Client: The target is a bacterial DNA repair protein. The site spans a largely acidic helix and neighbouring strands, and the binder is an antibody Fv.

Target: MNSLKYKGYIARIDFDPEDEIFVGRVVGIKDIIGFHGESAKELRQAFEEAVDHYLASCKELNIKPQKSFSGKFVIRLSPEIHEKVALAAAETHKSLNSWIEDVLRTHVKVT

Starting binder: VH: EVQLVESGGDLVKPGGSLKLSCAASGFTFSKYYMSWVRQTPDKRLEWVATIRSSGGRTYYPDSVKGRFTISRDNAKNTLYLQMSSLKSEDSAMYYCARLRYYYSIYFDYWGQGTLVTVSA VL: DIVMTQSPSSLTVTAGEKVTMSCTSSQSLYYYFWGVNQLTWYQQKPGQPPKVLIYWASTRQSGVPDRFTGSGSGTDFTLTISSVQAEDLAVYYCQNTRSKTTTFGGGTKLELK

A model of the two together, with the target as the first chain:
Amino acid sequence: MNSLKYKGYIARIDFDPEDEIFVGRVVGIKDIIGFHGESAKELRQAFEEAVDHYLASCKELNIKPQKSFSGKFVIRLSPEIHEKVALAAAETHKSLNSWIEDVLRTHVKVT
Amino acid sequence: EVQLVESGGDLVKPGGSLKLSCAASGFTFSKYYMSWVRQTPDKRLEWVATIRSSGGRTYYPDSVKGRFTISRDNAKNTLYLQMSSLKSEDSAMYYCARLRYYYSIYFDYWGQGTLVTVSA
Amino acid sequence: DIVMTQSPSSLTVTAGEKVTMSCTSSQSLYYYFWGVNQLTWYQQKPGQPPKVLIYWASTRQSGVPDRFTGSGSGTDFTLTISSVQAEDLAVYYCQNTRSKTTTFGGGTKLELK
Repeated sequence: MNSLKYKGYIARIDFDPEDEIFVGRVVGIKDIIGFHGESAKELRQAFEEAVDHYLASCKELNIKPQKSFSGKFVIRLSPEIHEKVALAAAETHKSLNSWIEDVLRTHVKVT
Repeated sequence: EVQLVESGGDLVKPGGSLKLSCAASGFTFSKYYMSWVRQTPDKRLEWVATIRSSGGRTYYPDSVKGRFTISRDNAKNTLYLQMSSLKSEDSAMYYCARLRYYYSIYFDYWGQGTLVTVSA
Repeated sequence: DIVMTQSPSSLTVTAGEKVTMSCTSSQSLYYYFWGVNQLTWYQQKPGQPPKVLIYWASTRQSGVPDRFTGSGSGTDFTLTISSVQAEDLAVYYCQNTRSKTTTFGGGTKLELK
């Protein structure tokens, strides 16, 4: 378990052996949102504080906060699989995206 | 706009105690880490204390650890520094400072300062 | 603690000149986990509190004129003012933000002739 979740942000966790502390950074955005703690409890609280501070500072500056996951990404498929997915989507009267999302939903835990 | 207004600086004798206050406005105080930074008469800057947004975690350099206590009242938008066992080397202008990015402790807004003089 | 050394301790220049000042640290300020050099520059004008100019060694704070440039990495850092103006009269401080005990350099005083 090397990640934390809060308000739609996900953070990567590591150990800094030089300072002997846990450190974290929000992933999937351009801005750097970092935090640290000396225990698991302190680290989680620092993560939540860092996200809340980021959102408050964006509001202060009238800037739209970056999101870790936009819902857009690119995949490469073999031509055979691409064709089969396109045919399956058409057969069920769905867009390619909608069909793929439905399939992904059954393979990930949404709740 | 961000404002930080310090108060409570005074002339005190060695061994004495003093409580500084900093009134904050113009930003969501409860979402920011806050610090005290002092400037000694020779113009050197020294970090004194940091407190996390919730007030649950505090940090001090060894020079003041055990003598100084940083605290905050998020309902009143006020930061405090309780100083005890004061020494002549604690004489300085004490600034209330707001942190920008908690992991990279730098101060994007500073108050005007409150002067503490420790003298026999 | 990381010792921060600034040089020179003072400079006297004419308006319009290019000014360069140095800040060195006893240990590297680069932090690979966040990918930044954790060095901050402040300007303190007479009778005023310090004001942040540059963070992460080279990123200009919003509202800071582009004549101010931070450069360097690791242990050696430079603040450059490309064309000094009368309003730049101040003491300039660097700050180590890499370690838990943040430390400041002794300052460089900029004076105008």

Consultant: All structures and outcomes here are computed predictions, untested by experiment. Numbering is sequential along each chain. Binder residues carry VH or VL; unprefixed residues are the target's.

Client: The first candidate has VH S to P at position 54, R to G at 98 and Y to F at 102. The serine hydrogen-bonds to Q45 and E49, the arginine pairs with E60, and the tyrosine has no steady contact. True or false: predicted binding matches the start?

Consultant: False; it is predicted to bind worse. The phenylalanine meets I33, but proline only grazes E49 and glycine contacts nothing. The lost polar bonds probably outweigh the new packing.

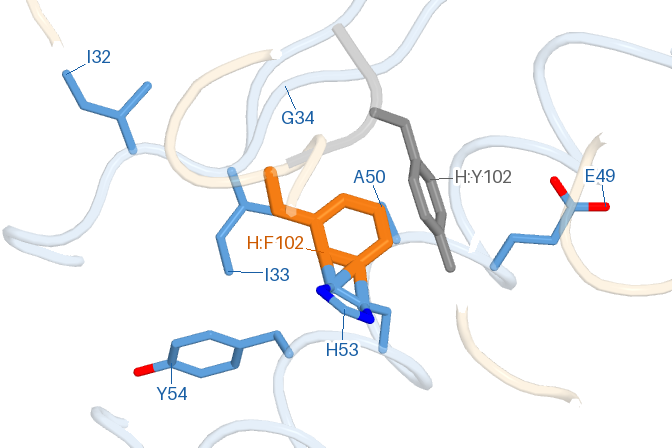
VH Y to F at position 102 near I33 and H53, old binder overlaid on the new pose, with the old side chain gray, the new orange and target residues blue. Here and below, any dashes link polar atoms that lie close in one sampled model; the text follows the consensus of the predictions, so the two can differ.

Client: Is VH Y to F at position 103, where tyrosine rests against G34, an improvement or a regression?

Consultant: A predicted improvement, and it becomes the running best. The ring now touches I32 as well as G34. Dropping the hydroxyl plausibly suits this nonpolar patch.

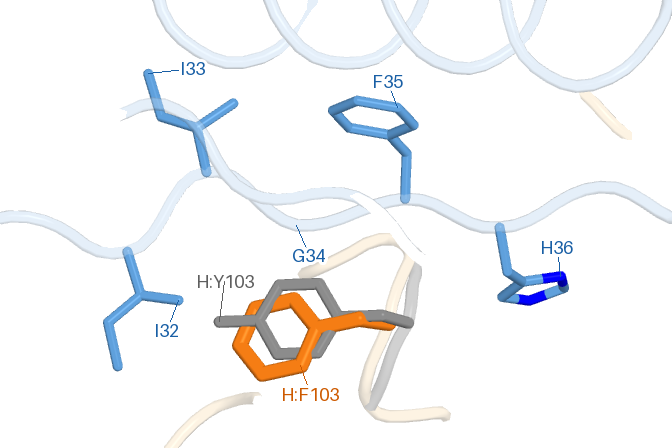
VH Y to F at position 103, beside I32 and G34.

Client: Next come VH Y to N at position 32 and VL R to E at 98. The tyrosine lies against H53 and hydrogen-bonds to E60; the arginine pairs with E18 and D19. Is binding worse?

Consultant: Yes, far worse in the prediction, with a different pose. Neither new residue holds a contact. Glutamate may be repelled by the acidic patch, though the two effects cannot be separated.

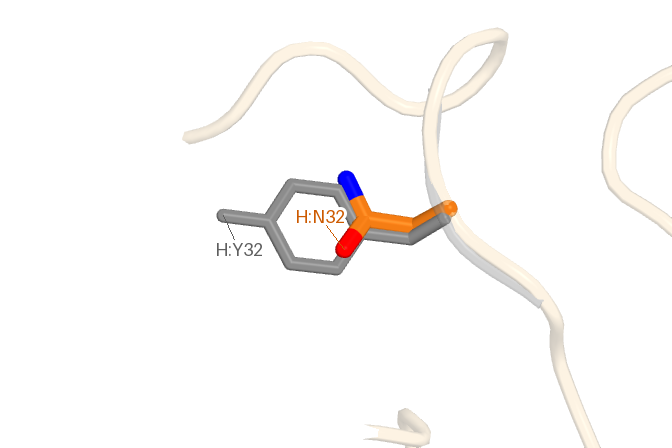
VH Y to N at position 32, old binder overlaid on the new pose, with no target residue close enough to draw.

Client: Summarise the consequence of VH Y to H at position 32 alone, replacing that same partner of H53 and E60.

Consultant: Greatly reduced predicted binding. Histidine touches and hydrogen-bonds to H53 but misses E60. Tyrosine's longer side chain seems to fit this stretch of helix better.

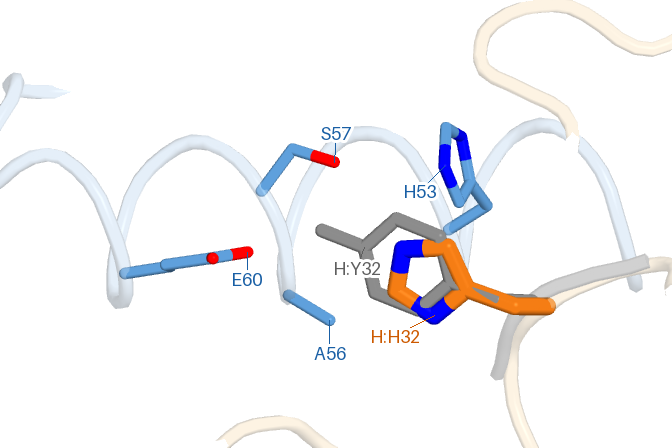
VH Y to H at position 32, near H53 and E60.

Client: Imagine VH Y to I at position 33, VH Y to D at 102 and VL V to Y at 36. Currently VH Y33 hydrogen-bonds to E49, VH Y102 covers E49, A50 and H53, and the valine brushes I32. How would affinity compare?

Consultant: Lower predicted affinity. The new tyrosine meets I32, and aspartate contacts F35 and H36 instead of the helix. Isoleucine touches E49 but cannot hydrogen-bond through its side chain, so a looser hold on the helix may be responsible.

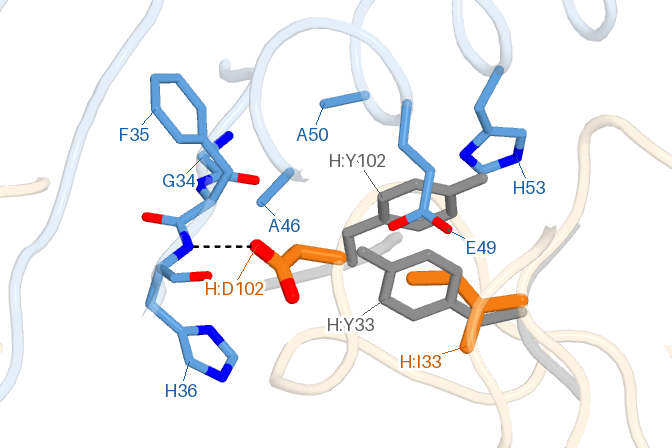
VH Y to D at position 102 and Y to I at 33, with F35, H36 and E49.

Client: Take VH Y to H at position 32, VH R to K at 98 and VL K to G at 100. Both old VH residues engage E60, while the VL lysine skims I21 and E38. True or false: this binds about as well as the running best?

Consultant: False; modelled binding is far worse. Histidine reaches E60 this time, but the new lysine and glycine have no lasting contacts. That hydrogen bond apparently cannot replace the tyrosine and salt bridge together.

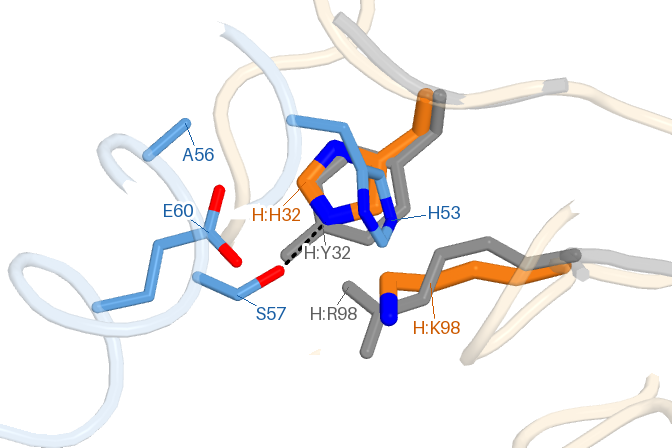
VH Y to H at position 32 and R to K at 98, near H53 and E60.

Client: Consider VH Y to H at position 59, which hydrogen-bonds to E42, and Y to R at 102, which lies on E49, A50 and H53. Improvement or regression?

Consultant: A large predicted regression. The pose shifts, histidine loses E42, arginine bonds through its backbone to H36, and VH K31 leaves D52. Adding positive charge near an acidic helix seems insufficient if the fit is disturbed.

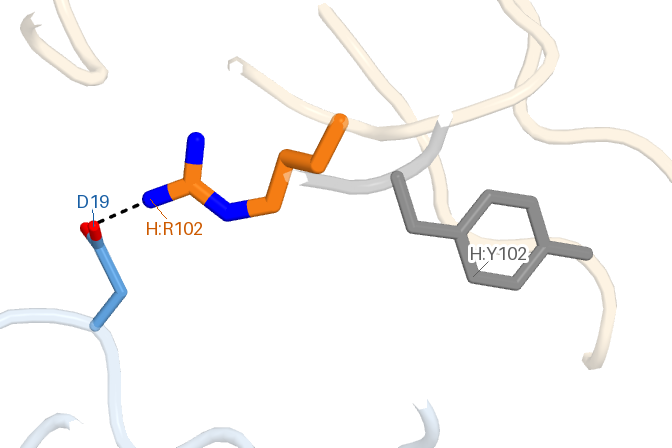
VH Y to R at position 102 with D19, old binder overlaid on the new pose.

Client: Now VH G to S at position 55, VH Y to F at 59 and VL K to R at 100. The glycine has no steady partner, the tyrosine bonds to E42, and the lysine grazes I21 and E38. Is this worse?

Consultant: No, it is predicted to bind better, and all three carry forward. Serine touches Q45 and hydrogen-bonds to E49 through backbone and side chain. Phenylalanine only brushes E42, and arginine D19 and I21. Serine is a plausible contributor, but no candidate isolates it.

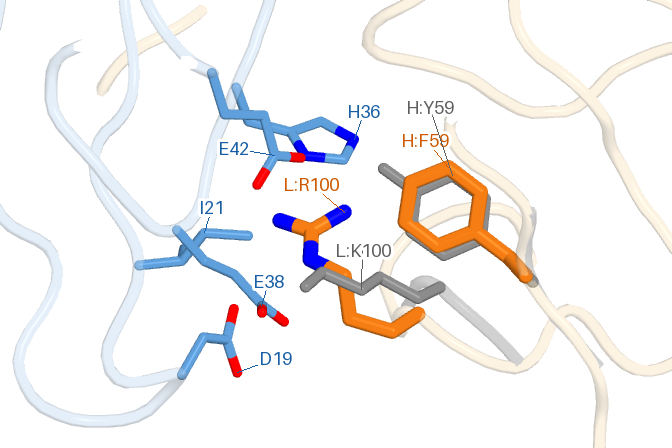
VL K to R at position 100 and VH Y to F at 59, with D19, I21 and E42.

Client: Summarise VH K to M at position 31, VH S to Y at 53 and VL Y to K at 31. The original lysine pairs with D52 and touches A56, the serine skims E49, and the tyrosine bonds to D16.

Consultant: Reduced binding is expected. The new tyrosine engages E49, and the new lysine pairs with D16, E18 and D19. However, methionine keeps only A56, and VH S55 drops a bond to E49, losses that may outweigh the gains.

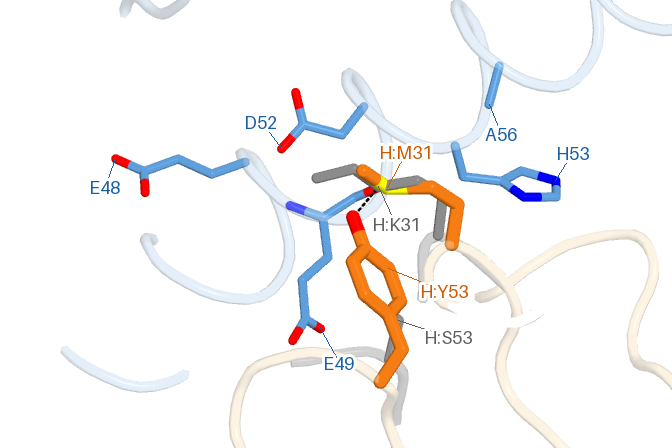
VH K to M at position 31 and S to Y at 53, near E49, D52 and A56.

Client: Suppose VH S to Y at position 54 accompanies VL F to S at 33. The old serine bonds to E49; the phenylalanine sits across R12, D14, V23, G24 and R25. How would affinity compare?

Consultant: Lower, as computed. Tyrosine adds bonds to D52 and the E48 backbone, but the small serine scarcely reaches D16, V23 and R25. Losing broad aromatic packing on the strands is the likely cost.

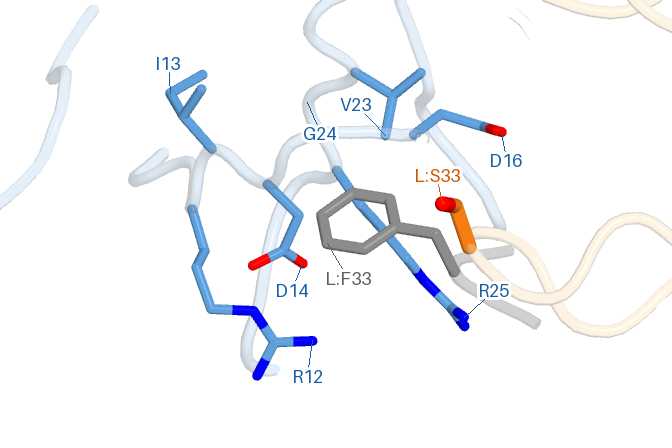
VL F to S at position 33, with R12, D14, V23 and R25.

Client: True or false: VH S to T at position 54, changing only that partner of E49, leaves binding about equal?

Consultant: True in the prediction, so serine stays. Threonine makes the same two hydrogen bonds to E49, presumably because it keeps a hydroxyl.

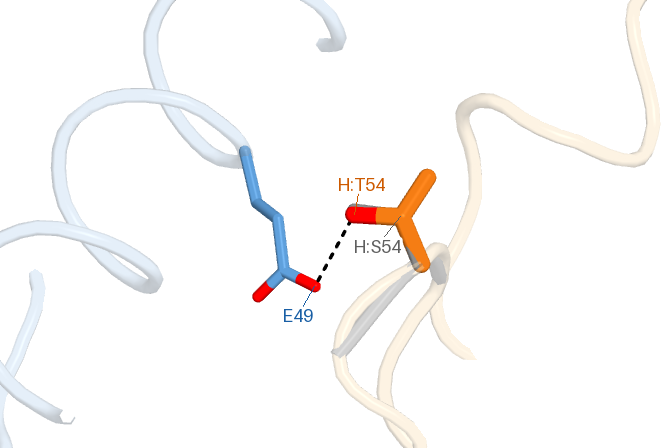
VH S to T at position 54, beside E49.

Client: What about VH R to E at position 52, S to R at 55 and F to Y at 103? The old residues contact, respectively, H36 and E42, Q45 and E49, and I32 and G34. Improvement or regression?

Consultant: A large computed regression, with a shifted pose. VH E52 and VH R55 find no stable partners, and the tyrosine moves to H53. Repulsion from E42 and extra bulk at VH position 55 could both contribute.

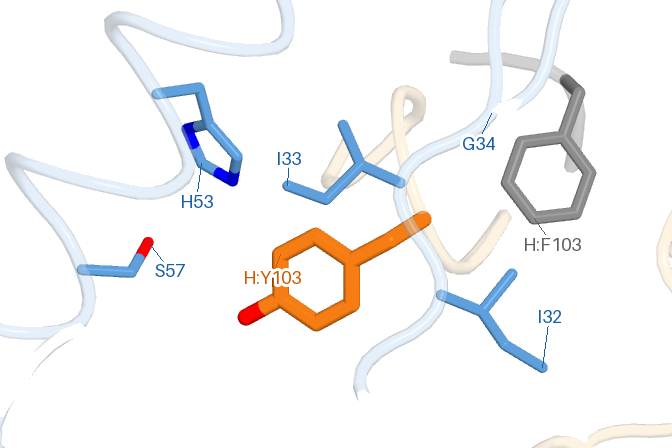
VH F to Y at position 103 with I32, G34 and H53, old binder overlaid on the new pose.

Client: Take VH F to Y at position 59, which grazes E42, and Y to P at 102, which touches E49 and A50 and bonds to H53. Is this worse?

Consultant: No, predicted binding is better, making this the running best. Proline nestles against A50 and H53, while tyrosine lightly contacts H36, E38 and E42. The contacts don't explain the gain, as VH R52 also loses its E42 salt bridge. Proline might stiffen the loop, but either substitution could be responsible.

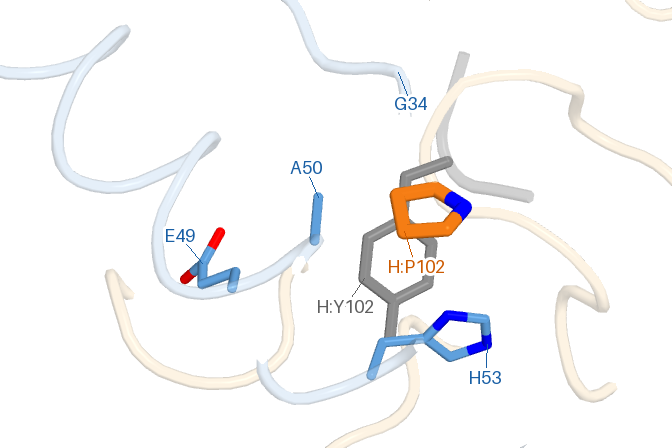
VH Y to P at position 102, near A50 and H53.

Client: Summarise VH K to R at position 31, where lysine pairs with D52 and touches A56.

Consultant: Essentially unaltered predicted binding, so lysine stays. Arginine keeps both contacts, suggesting either positive side chain serves, although it approaches the like-charged K7.

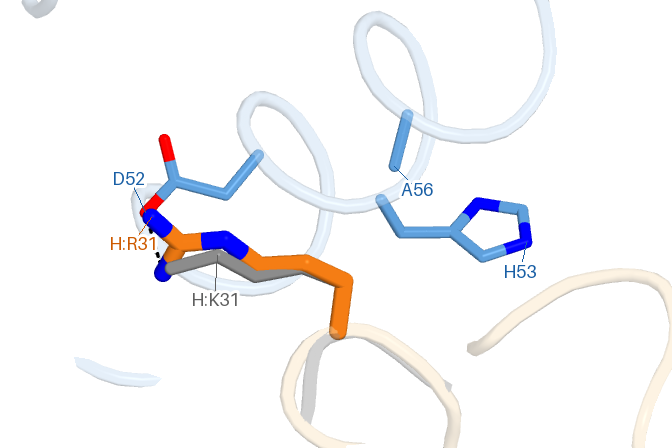
VH K to R at position 31, with D52 and A56.

Client: Imagine only VH S to E at position 54, where serine rests on E49 and bonds to it through the backbone. How would affinity compare?

Consultant: Comparable predicted affinity, and the running best stands. Glutamate keeps both contacts despite its charge, perhaps because a backbone bond depends little on the side chain.

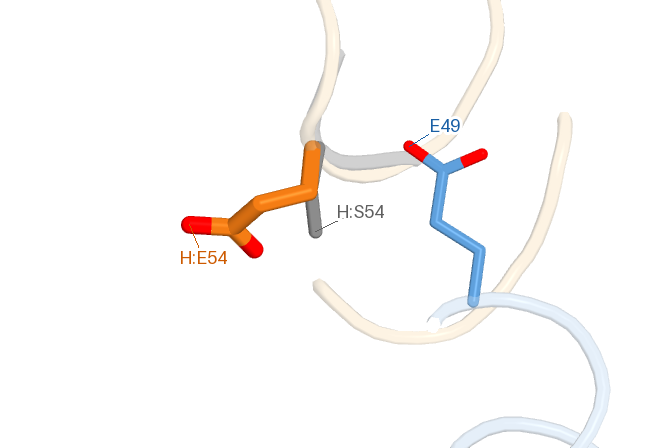
VH S to E at position 54, beside E49.

Client: Which design is best overall?

Consultant: The one carrying VH S55, VH P102, VH F103 and VL R100, which is predicted to bind far better than the start.

Final sequence: VH: EVQLVESGGDLVKPGGSLKLSCAASGFTFSKYYMSWVRQTPDKRLEWVATIRSSSGRTYYPDSVKGRFTISRDNAKNTLYLQMSSLKSEDSAMYYCARLRYPFSIYFDYWGQGTLVTVSA VL: DIVMTQSPSSLTVTAGEKVTMSCTSSQSLYYYFWGVNQLTWYQQKPGQPPKVLIYWASTRQSGVPDRFTGSGSGTDFTLTISSVQAEDLAVYYCQNTRSRTTTFGGGTKLELK

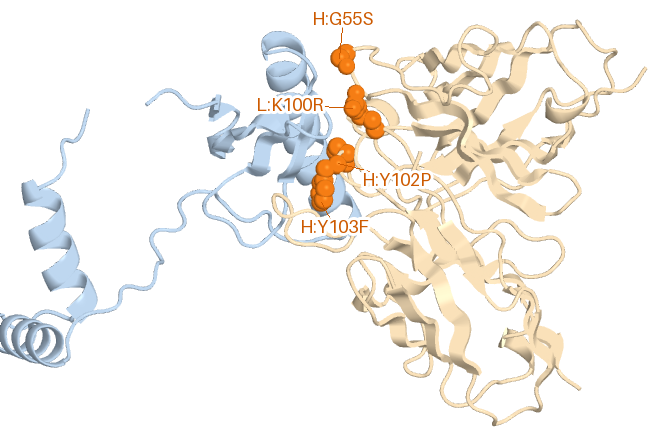
The final complex, target pale blue and binder pale orange, with side chains that differ from the start as orange spheres.

Client: What does this target want from a binder?

Consultant: Along the acidic face, the predictions favor positive side chains: VH K31 or arginine at D52, VH R57 at E38 and E42, and VH R98 at E60. They favor VH Y32 spanning H53 and E60, hydroxyls from VH Y33 and VH S55 at E49, and VH R52 bonding to H36. Compact VH P102 fits against the helix, while VH position 54 tolerates serine, threonine or glutamate.

Across the strands and adjoining loop, they favor aromatics: VH F103 at I32 and G34, VL F33 and VL W34 around V23, and VL Y31 at D16.

They argue most directly against replacing VH Y32. Combined substitutions also suggest avoiding a small residue in place of VL F33, removing VH R98, or reversing the charge of VH R52 or VL R98.